# Reading the interface of a HypA minibinder

Target, the hydrogenase maturation factor HypA from Planctomycetota: MHEQSLIRALLRQVEQIRIENGGLAVVDIQVEIGPLAGVEPLLLESAYKVVSPEFRMRETHLVVNEVPLTAECPACGTIAVEQTRIVCPQCGQTEVTITAGDEMRLVSVTLQTADERDRPA

Starting binder, 71 residues: QFEPPDIYLVGGRLKIELSFPLNGAPERLLMKLERVGDELLAMYRVVPADAPDDAPFGEPDTDPVRVRELQ

Computed backbone of the complex, before any changes:
């Protein structure tokens, strides 16, 4: 499943960060997805529940943030576009360049620090 | 193009803010933290996605970055 493969890539990256830093517990993970990333938010969250036990992250919170599709218009600068109609909403031209909203991106990882030894039991 | 993460420590938690693509990710991000005196420093390395999971950190791609401690 496409979403499961994306979640495995996500959790492998998070696991690498965790291992390099002493096996700290992962508290939450935030990702951004845009309209052209080819990813359905609810399917991604369902895939997370299936895959996260493989990485011992069943209790880690996945936060999925949807972001708009953004492009650069030569005449108007940065503008928002609809995925069904890639045109500048200000001037109507079609020669715009997508600058954001076409990917899934990892944007935040929160770890519980190794300094738990400094905390009272 | 890779931008170094922003990292800060608050309430016993380490928050790493980054922007890393996941679609067909050709690369992985390694991060190492070291405490030097009163400072917590972060170093980063970008490796191929197929690099061994148990490979040592090696030489960082960036100079050390001070982790901002809050509260």
């Amino acid at each position: 499943m496409h979403e499961q493969s994306l979640i495995r890539a996500l959790l492998r990256q998070v696991e690498q960060i965790r291992i390099e830093n002493g096996g700290l517990a992962v508290v939450d993970i935030q990702v951004e997805i845009g309209p052209l990333a080819g990813v359905e938010p609810l399917l991604l969250e369902s895939a997370y529940k299936v895959v996260s036990p493989e990485f011992r992250m069943r209790e880690t919170h996945l936060v999925v943030n949807e972001v708009p599709l953004t492009a650069e218009c030569p005449a108007c600068g940065t503008i928002a576009v609809e995925q069904t109609r890639i045109v500048c909403p200000q001037c109507g031209q079609t020669e715009v360049t997508i600058t954001a909203g076409d990917e899934m991106r990892l944007v935040s990882v929160t770890l519980q620090t190794a300094d738990e030894r400094d905390r009272p039991a | 193009q890779f931008e170094p993460p922003d990292i800060y420590l608050v309430g016993g938690r380490l928050k790493i803010e980054l922007s890393f693509p996941l679609n067909g990710a050709p690369e992985r991000l390694l991060m190492k933290l070291e405490r030097v005196g009163d400072e917590l420093l972060a170093m980063y390395r970008v490796v191929p996605a197929d690099a061994p999971d148990d490979a040592p950190f090696g030489e960082p791609d960036t100079d050390p970055v001070r982790v901002r401690e809050l509260q």

The site combined a strand edge with a helix. The binder's second strand paired with the target strand around Val107 to Leu111, and the following loop placed binder Leu22 against target Leu10, Met104 and Leu106. The binder's third strand ran beside target Gln13 to Asn21.

All structures and outcomes here are model predictions, and experiments might show different effects. Each trial made substitutions in the parent, the best binder so far.

## 1. Gly11Ala and Leu14Gln

With Gly11Ala and Leu14Gln, the binder ranked lower. Position 11 had no stable target contact either way. Gln14 kept the leucine's backbone pairing and side-chain contact with target Leu111 and added a hydrogen bond to target Asn21, while binder Leu33 lost its backbone bond to that asparagine. The new bond may simply have displaced an old one.

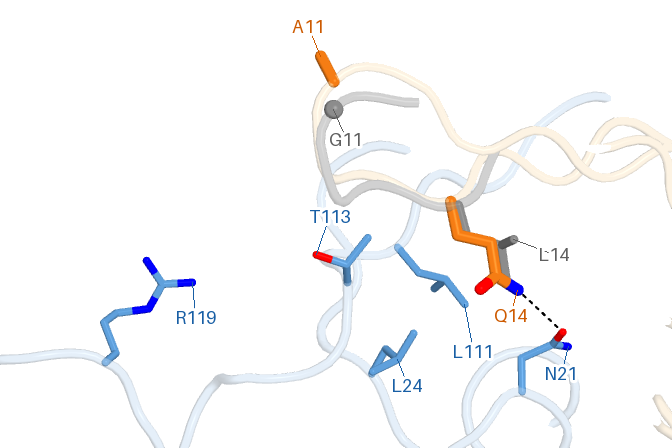
Leu14Gln and Gly11Ala near target Asn21 and Leu111, with old side chains gray, new ones orange and target residues blue. Throughout, dashed lines are the polar contacts of just the one model drawn; a bond that most other predictions lack is treated as absent in the text.

## 2. Phe20Asp and Leu22Trp

Phe20Asp with Leu22Trp brought a large predicted loss. Both loop positions had made backbone bonds to the target, and Leu22 had nestled among its hydrophobic residues. The variant could not be placed reliably. Tryptophan may have been too bulky, or aspartate too polar beside target Leu106.

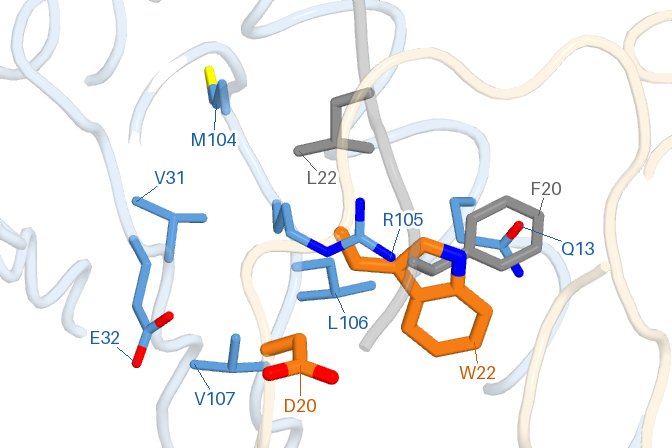
Phe20Asp and Leu22Trp laid onto the parent's pose, near target Met104, Arg105 and Leu106.

## 3. Glu17His and Leu30Arg

Glu17His and Leu30Arg were predicted to be helpful, and the variant became the parent. Position 17 only grazed the target strand before and after. On the third strand, Leu30 had rested against target Gln16; Arg30 kept that contact and reached target Glu20 to form a salt bridge. Binder Met31 also gained a backbone bond to Glu20. Charge pairing is the likelier explanation, although neither substitution was tried alone.

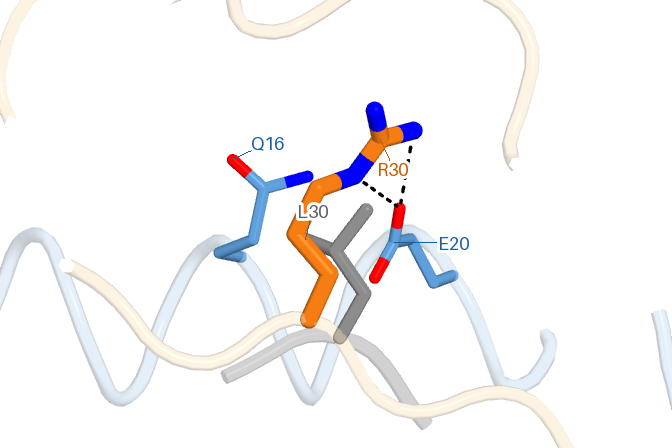
Leu30Arg beside target Gln16 and Glu20.

## 4. Arg35His

Arg35His was predicted to be harmless, with no gain, and the parent stayed. The third-strand arginine had hydrogen-bonded to the backbone of target Asp118, whereas the shorter histidine found no steady partner. That bond apparently contributed little.

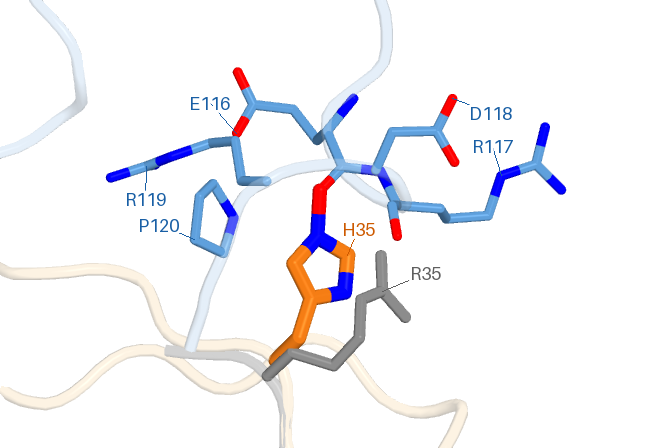
Arg35His near target Arg117 and Asp118.

## 5. Asp63His

Asp63His ranked higher and was carried forward. Neither residue at this fifth-strand position made lasting contact with the target. Elsewhere, binder Leu33 lost its packing with target Asn21, and binder Asp53 its bond to target Gln16. The contacts do not explain the gain.

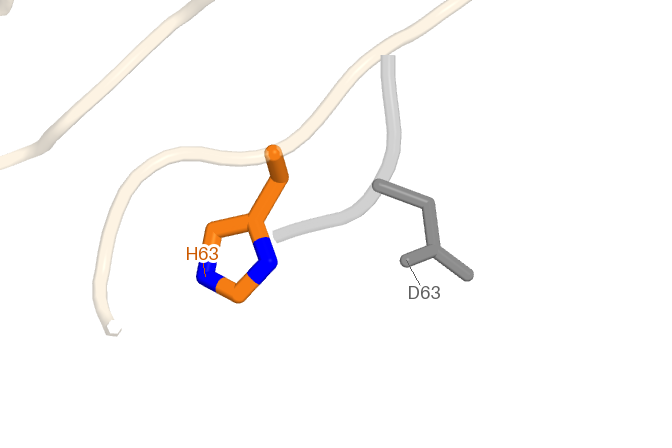
Asp63His, with no target residue close enough to draw.

## 6. Leu14Ile, Phe20Trp and Leu29Thr

Together, Leu14Ile, Phe20Trp and Leu29Thr made the binder far less likely to bind, by the model. Ile14 preserved the strand pairing but leaned on target Thr113 instead of Leu111. Trp20 added contacts with target Gln13, Ile17 and Leu106, while Thr29 lost the backbone bond that Leu29 had made to Gln13. The added aromatic contact did not rescue the combination.

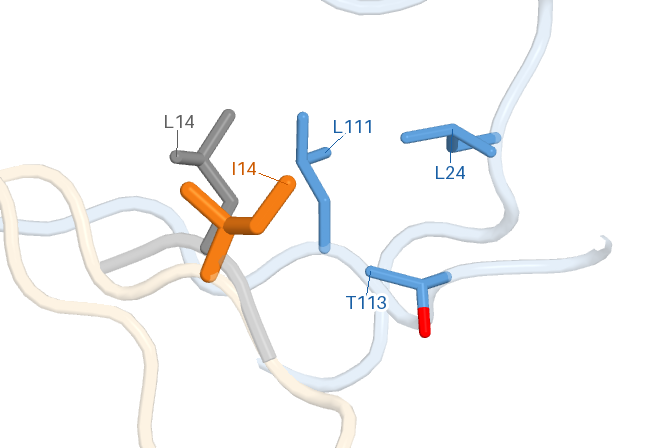
Leu14Ile near target Leu111 and Thr113.

## 7. Leu29Thr

Leu29Thr alone ranked far lower, so it could have accounted for the previous loss. Here its backbone bond to target Gln13 survived, but binder Leu18, Pro21 and Arg28 lost contacts with target Val107, Arg105 and Gln16, respectively. A smaller, polar side chain may have supported the third strand poorly and shifted the wider interface.

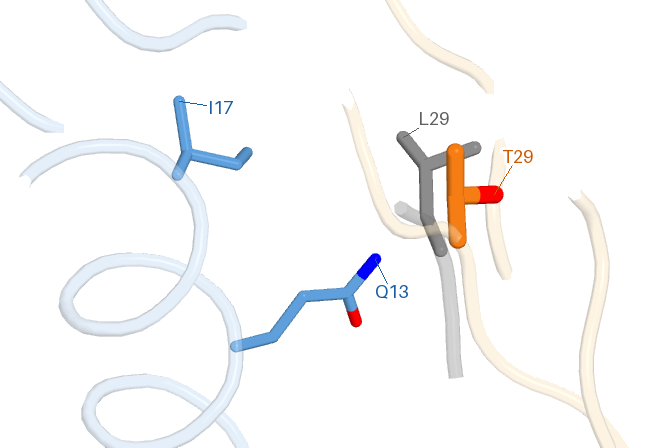
Leu29Thr beside target Gln13 and Ile17.

## 8. Leu18Arg, Leu22Ile and Phe57Ser

Combining Leu18Arg, Leu22Ile and Phe57Ser was expected to reduce affinity sharply. Arg18 retained the second strand's backbone bond to target Val107 but gave up the leucine's packing against target Leu106 and Val107. Ile22 kept the old contacts and added target Arg105, and Ser57 lost a faint touch with target Glu20. A charge in place of the hydrophobic side chain at 18 is a plausible cause.

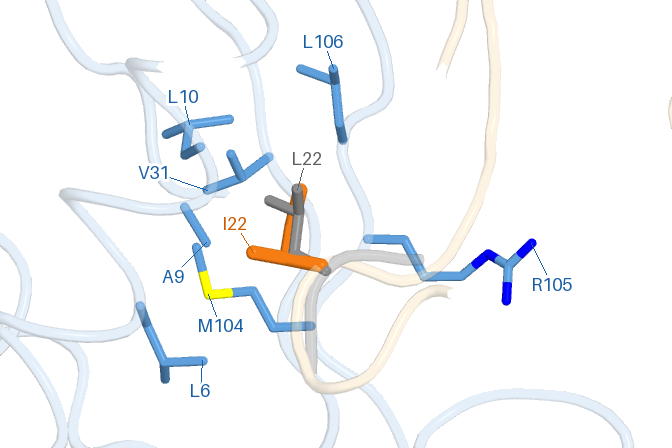
Leu22Ile among target Leu10, Met104, Arg105 and Leu106.

## 9. Leu18Asn

Leu18Asn by itself gave a large predicted loss. Like arginine, asparagine kept the backbone bond to target Val107 and lost the side-chain packing with it and target Leu106. Since this residue was neutral, the shared problem was probably the loss of hydrophobic contact. Strand pairing alone seemed insufficient.

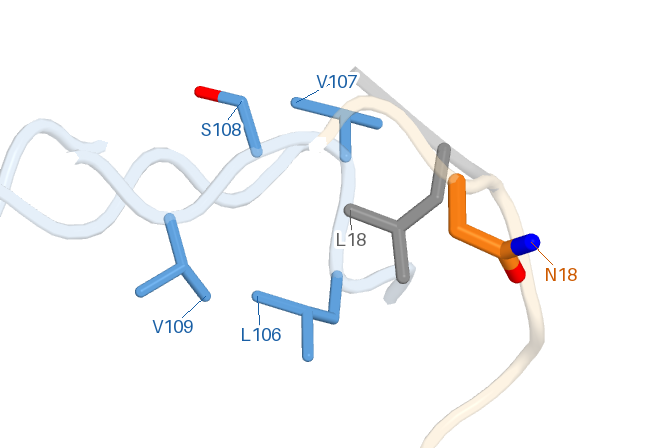
Leu18Asn beside target Leu106 through Val109.

## 10. Leu29Met and Arg30Tyr

The pair Leu29Met and Arg30Tyr ranked lower. Met29 maintained the backbone bond to target Gln13. Tyr30 still lay against target Gln16 and Glu20, but could not form the salt bridge, and binder Met31 lost its bond to Glu20. This fitted a preference for positive charge at 30, though the methionine may have contributed.

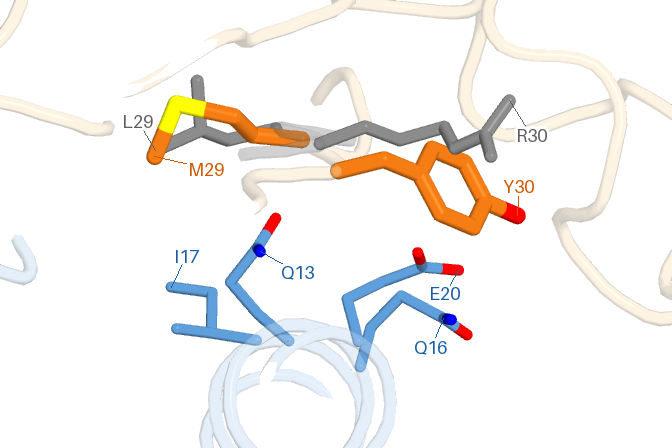
Leu29Met and Arg30Tyr along target Gln13, Gln16, Ile17 and Glu20.

## 11. Leu33Ile, Pro64Tyr and Glu69Arg

Leu33Ile, Pro64Tyr and Glu69Arg were expected to enhance affinity, and all three entered the parent. Ile33 kept the backbone bond to target Asn21, and position 64 remained without a steady contact. In the terminal loop, Glu69 had lacked a partner, whereas Arg69 formed a salt bridge with target Asp118. Isoleucine and tyrosine both suit strands, so a steadier binder sheet was another possible explanation.

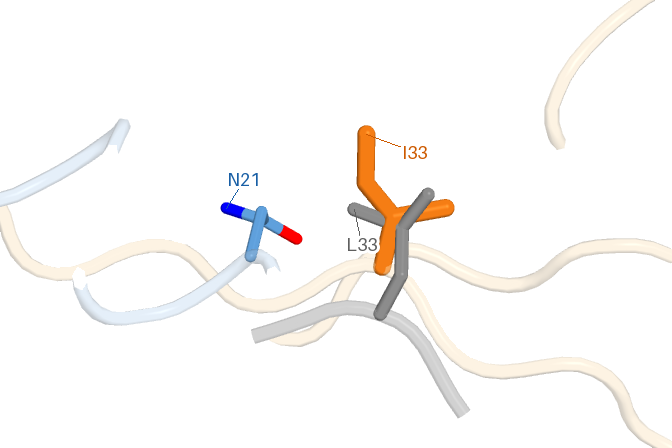
Leu33Ile beside target Asn21.

## 12. Asp38Trp

Asp38Trp was predicted to be very harmful. This loop aspartate had no persistent target contact, yet the variant had no dependable binding pose. The contacts offer no explanation; perhaps the binder's turn needed a small polar residue.

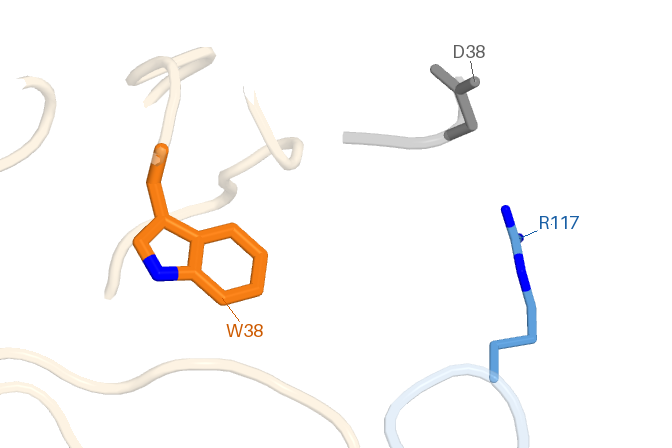
Asp38Trp laid onto the parent's pose, near target Arg117.

## 13. His63Pro and Arg69Glu

His63Pro with Arg69Glu left the ranking about level, and the parent was retained. Position 63 still had no stable partner. Restoring Glu69 removed the salt bridge to target Asp118, and binder Arg35 lost its bridge to target Asp115. Unless the proline compensated, these charge pairs mattered little, which weakens the case for Arg69 as the source of the earlier gain.

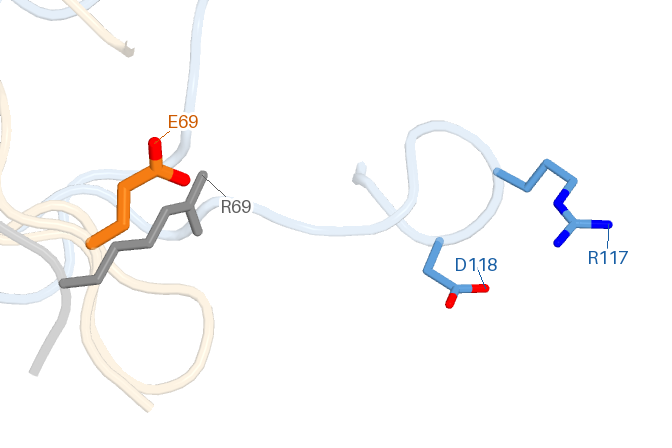
Arg69Glu near target Arg117 and Asp118.

## 14. Lys15Pro, Phe20Gln and Arg35Asn

With Lys15Pro, Phe20Gln and Arg35Asn, the binder ranked far lower. In the parent, Lys15 had brushed target Val109 and Thr110, Phe20 had touched target Gln13, and Arg35 had bridged to target Asp115 and Asp118. No convincing pose remained. Proline lacks a backbone amide hydrogen and may have disrupted the pairing strand, but its effect was not isolated.

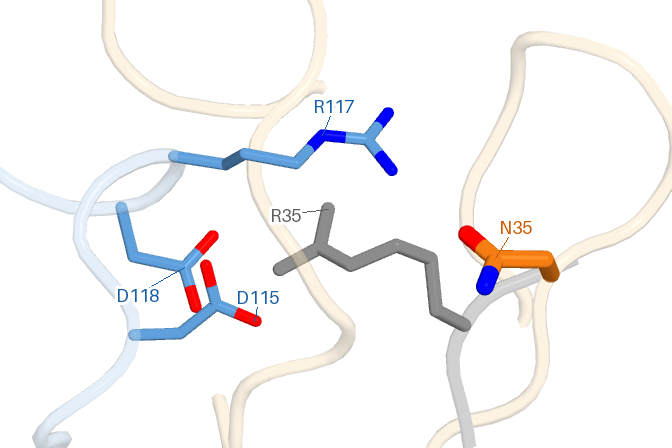
Arg35Asn laid onto the parent's pose, near target Asp115, Arg117 and Asp118.

## 15. Ser19Asp, Met31Thr and Ile33Gln

A large predicted loss followed Ser19Asp, Met31Thr and Ile33Gln. Asp19 turned the serine's side-chain hydrogen bond with target Arg105 into a salt bridge. Thr31 touched target Ile17 but lost the backbone bond to target Glu20, while Gln33 kept its bond to target Asn21 and lay against it. Binder Arg28 and Leu29 lost their bonds to the helix, suggesting that the polar replacements unsettled the third strand.

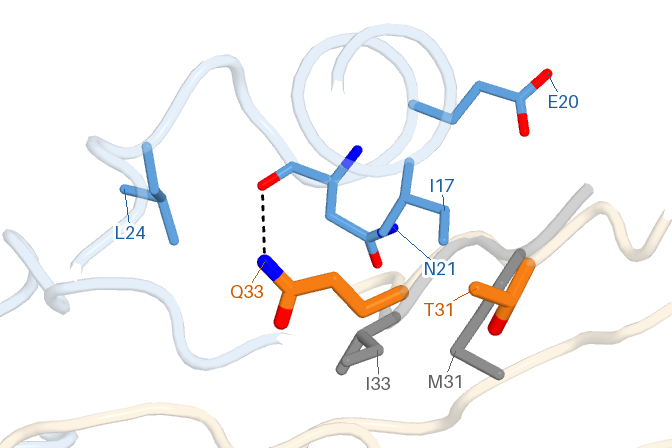
Met31Thr and Ile33Gln near target Ile17, Glu20, Asn21 and Leu24.

## 16. Phe20Leu, Asn23Lys and Lys32Trp

Phe20Leu, Asn23Lys and Lys32Trp made binding much less likely, by the model. Phe20 had contacted target Gln13 and Leu106. Asn23 had only skimmed target Leu6, Glu103 and Met104, and Lys32 target Glu20 and Asn21. The variant's placement was too uncertain to show which substitution was responsible.

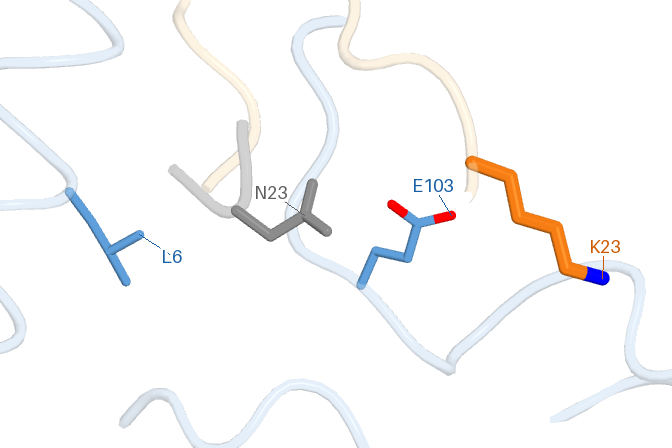
Asn23Lys laid onto the parent's pose, near target Leu6 and Glu103.

## What the predictions favor

The best design came from trial 11 and carried Glu17His, Leu30Arg, Leu33Ile, Asp63His, Pro64Tyr and Glu69Arg. It ranked far higher than the start, with a confidently predicted interface.

Its sequence: QFEPPDIYLVGGRLKIHLSFPLNGAPERLRMKIERVGDELLAMYRVVPADAPDDAPFGEPDTHYVRVRRLQ

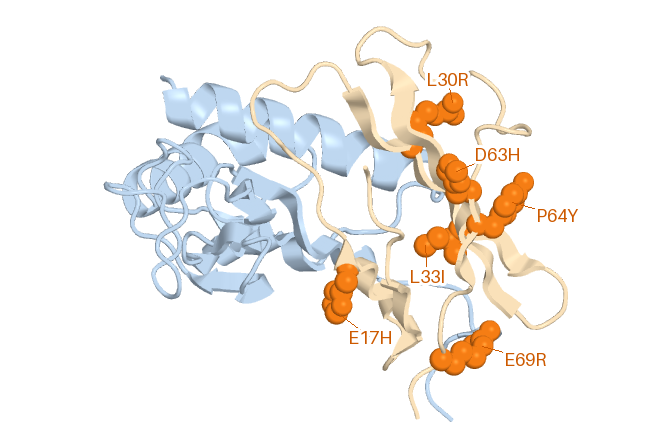
The final complex, with the target pale blue, the binder pale orange and side chains that differ from the start as orange spheres.

The predictions favor a binder whose positions 12 to 22 pair through the backbone with target Met104 to Thr113, supported by hydrophobic side chains. The clearest case was binder Leu18, against target Leu106 and Val107. Binder Leu14, Ile16, Phe20 and Leu22 look worth keeping too, though none was changed alone. Every variant that replaced Phe20 ranked far lower.

Along the target helix, the model favors leucine at binder position 29, probably hydrophobic residues at 31 and 33, and arginine at 30 facing target Glu20. Charge pairs with target Asp115 and Asp118 appeared optional. The predictions argue against polar residues at binder positions 18 and 29, tryptophan at 38 and, less certainly, proline in the pairing strand. New hydrogen bonds or salt bridges did not ensure a predicted gain when existing contacts were lost.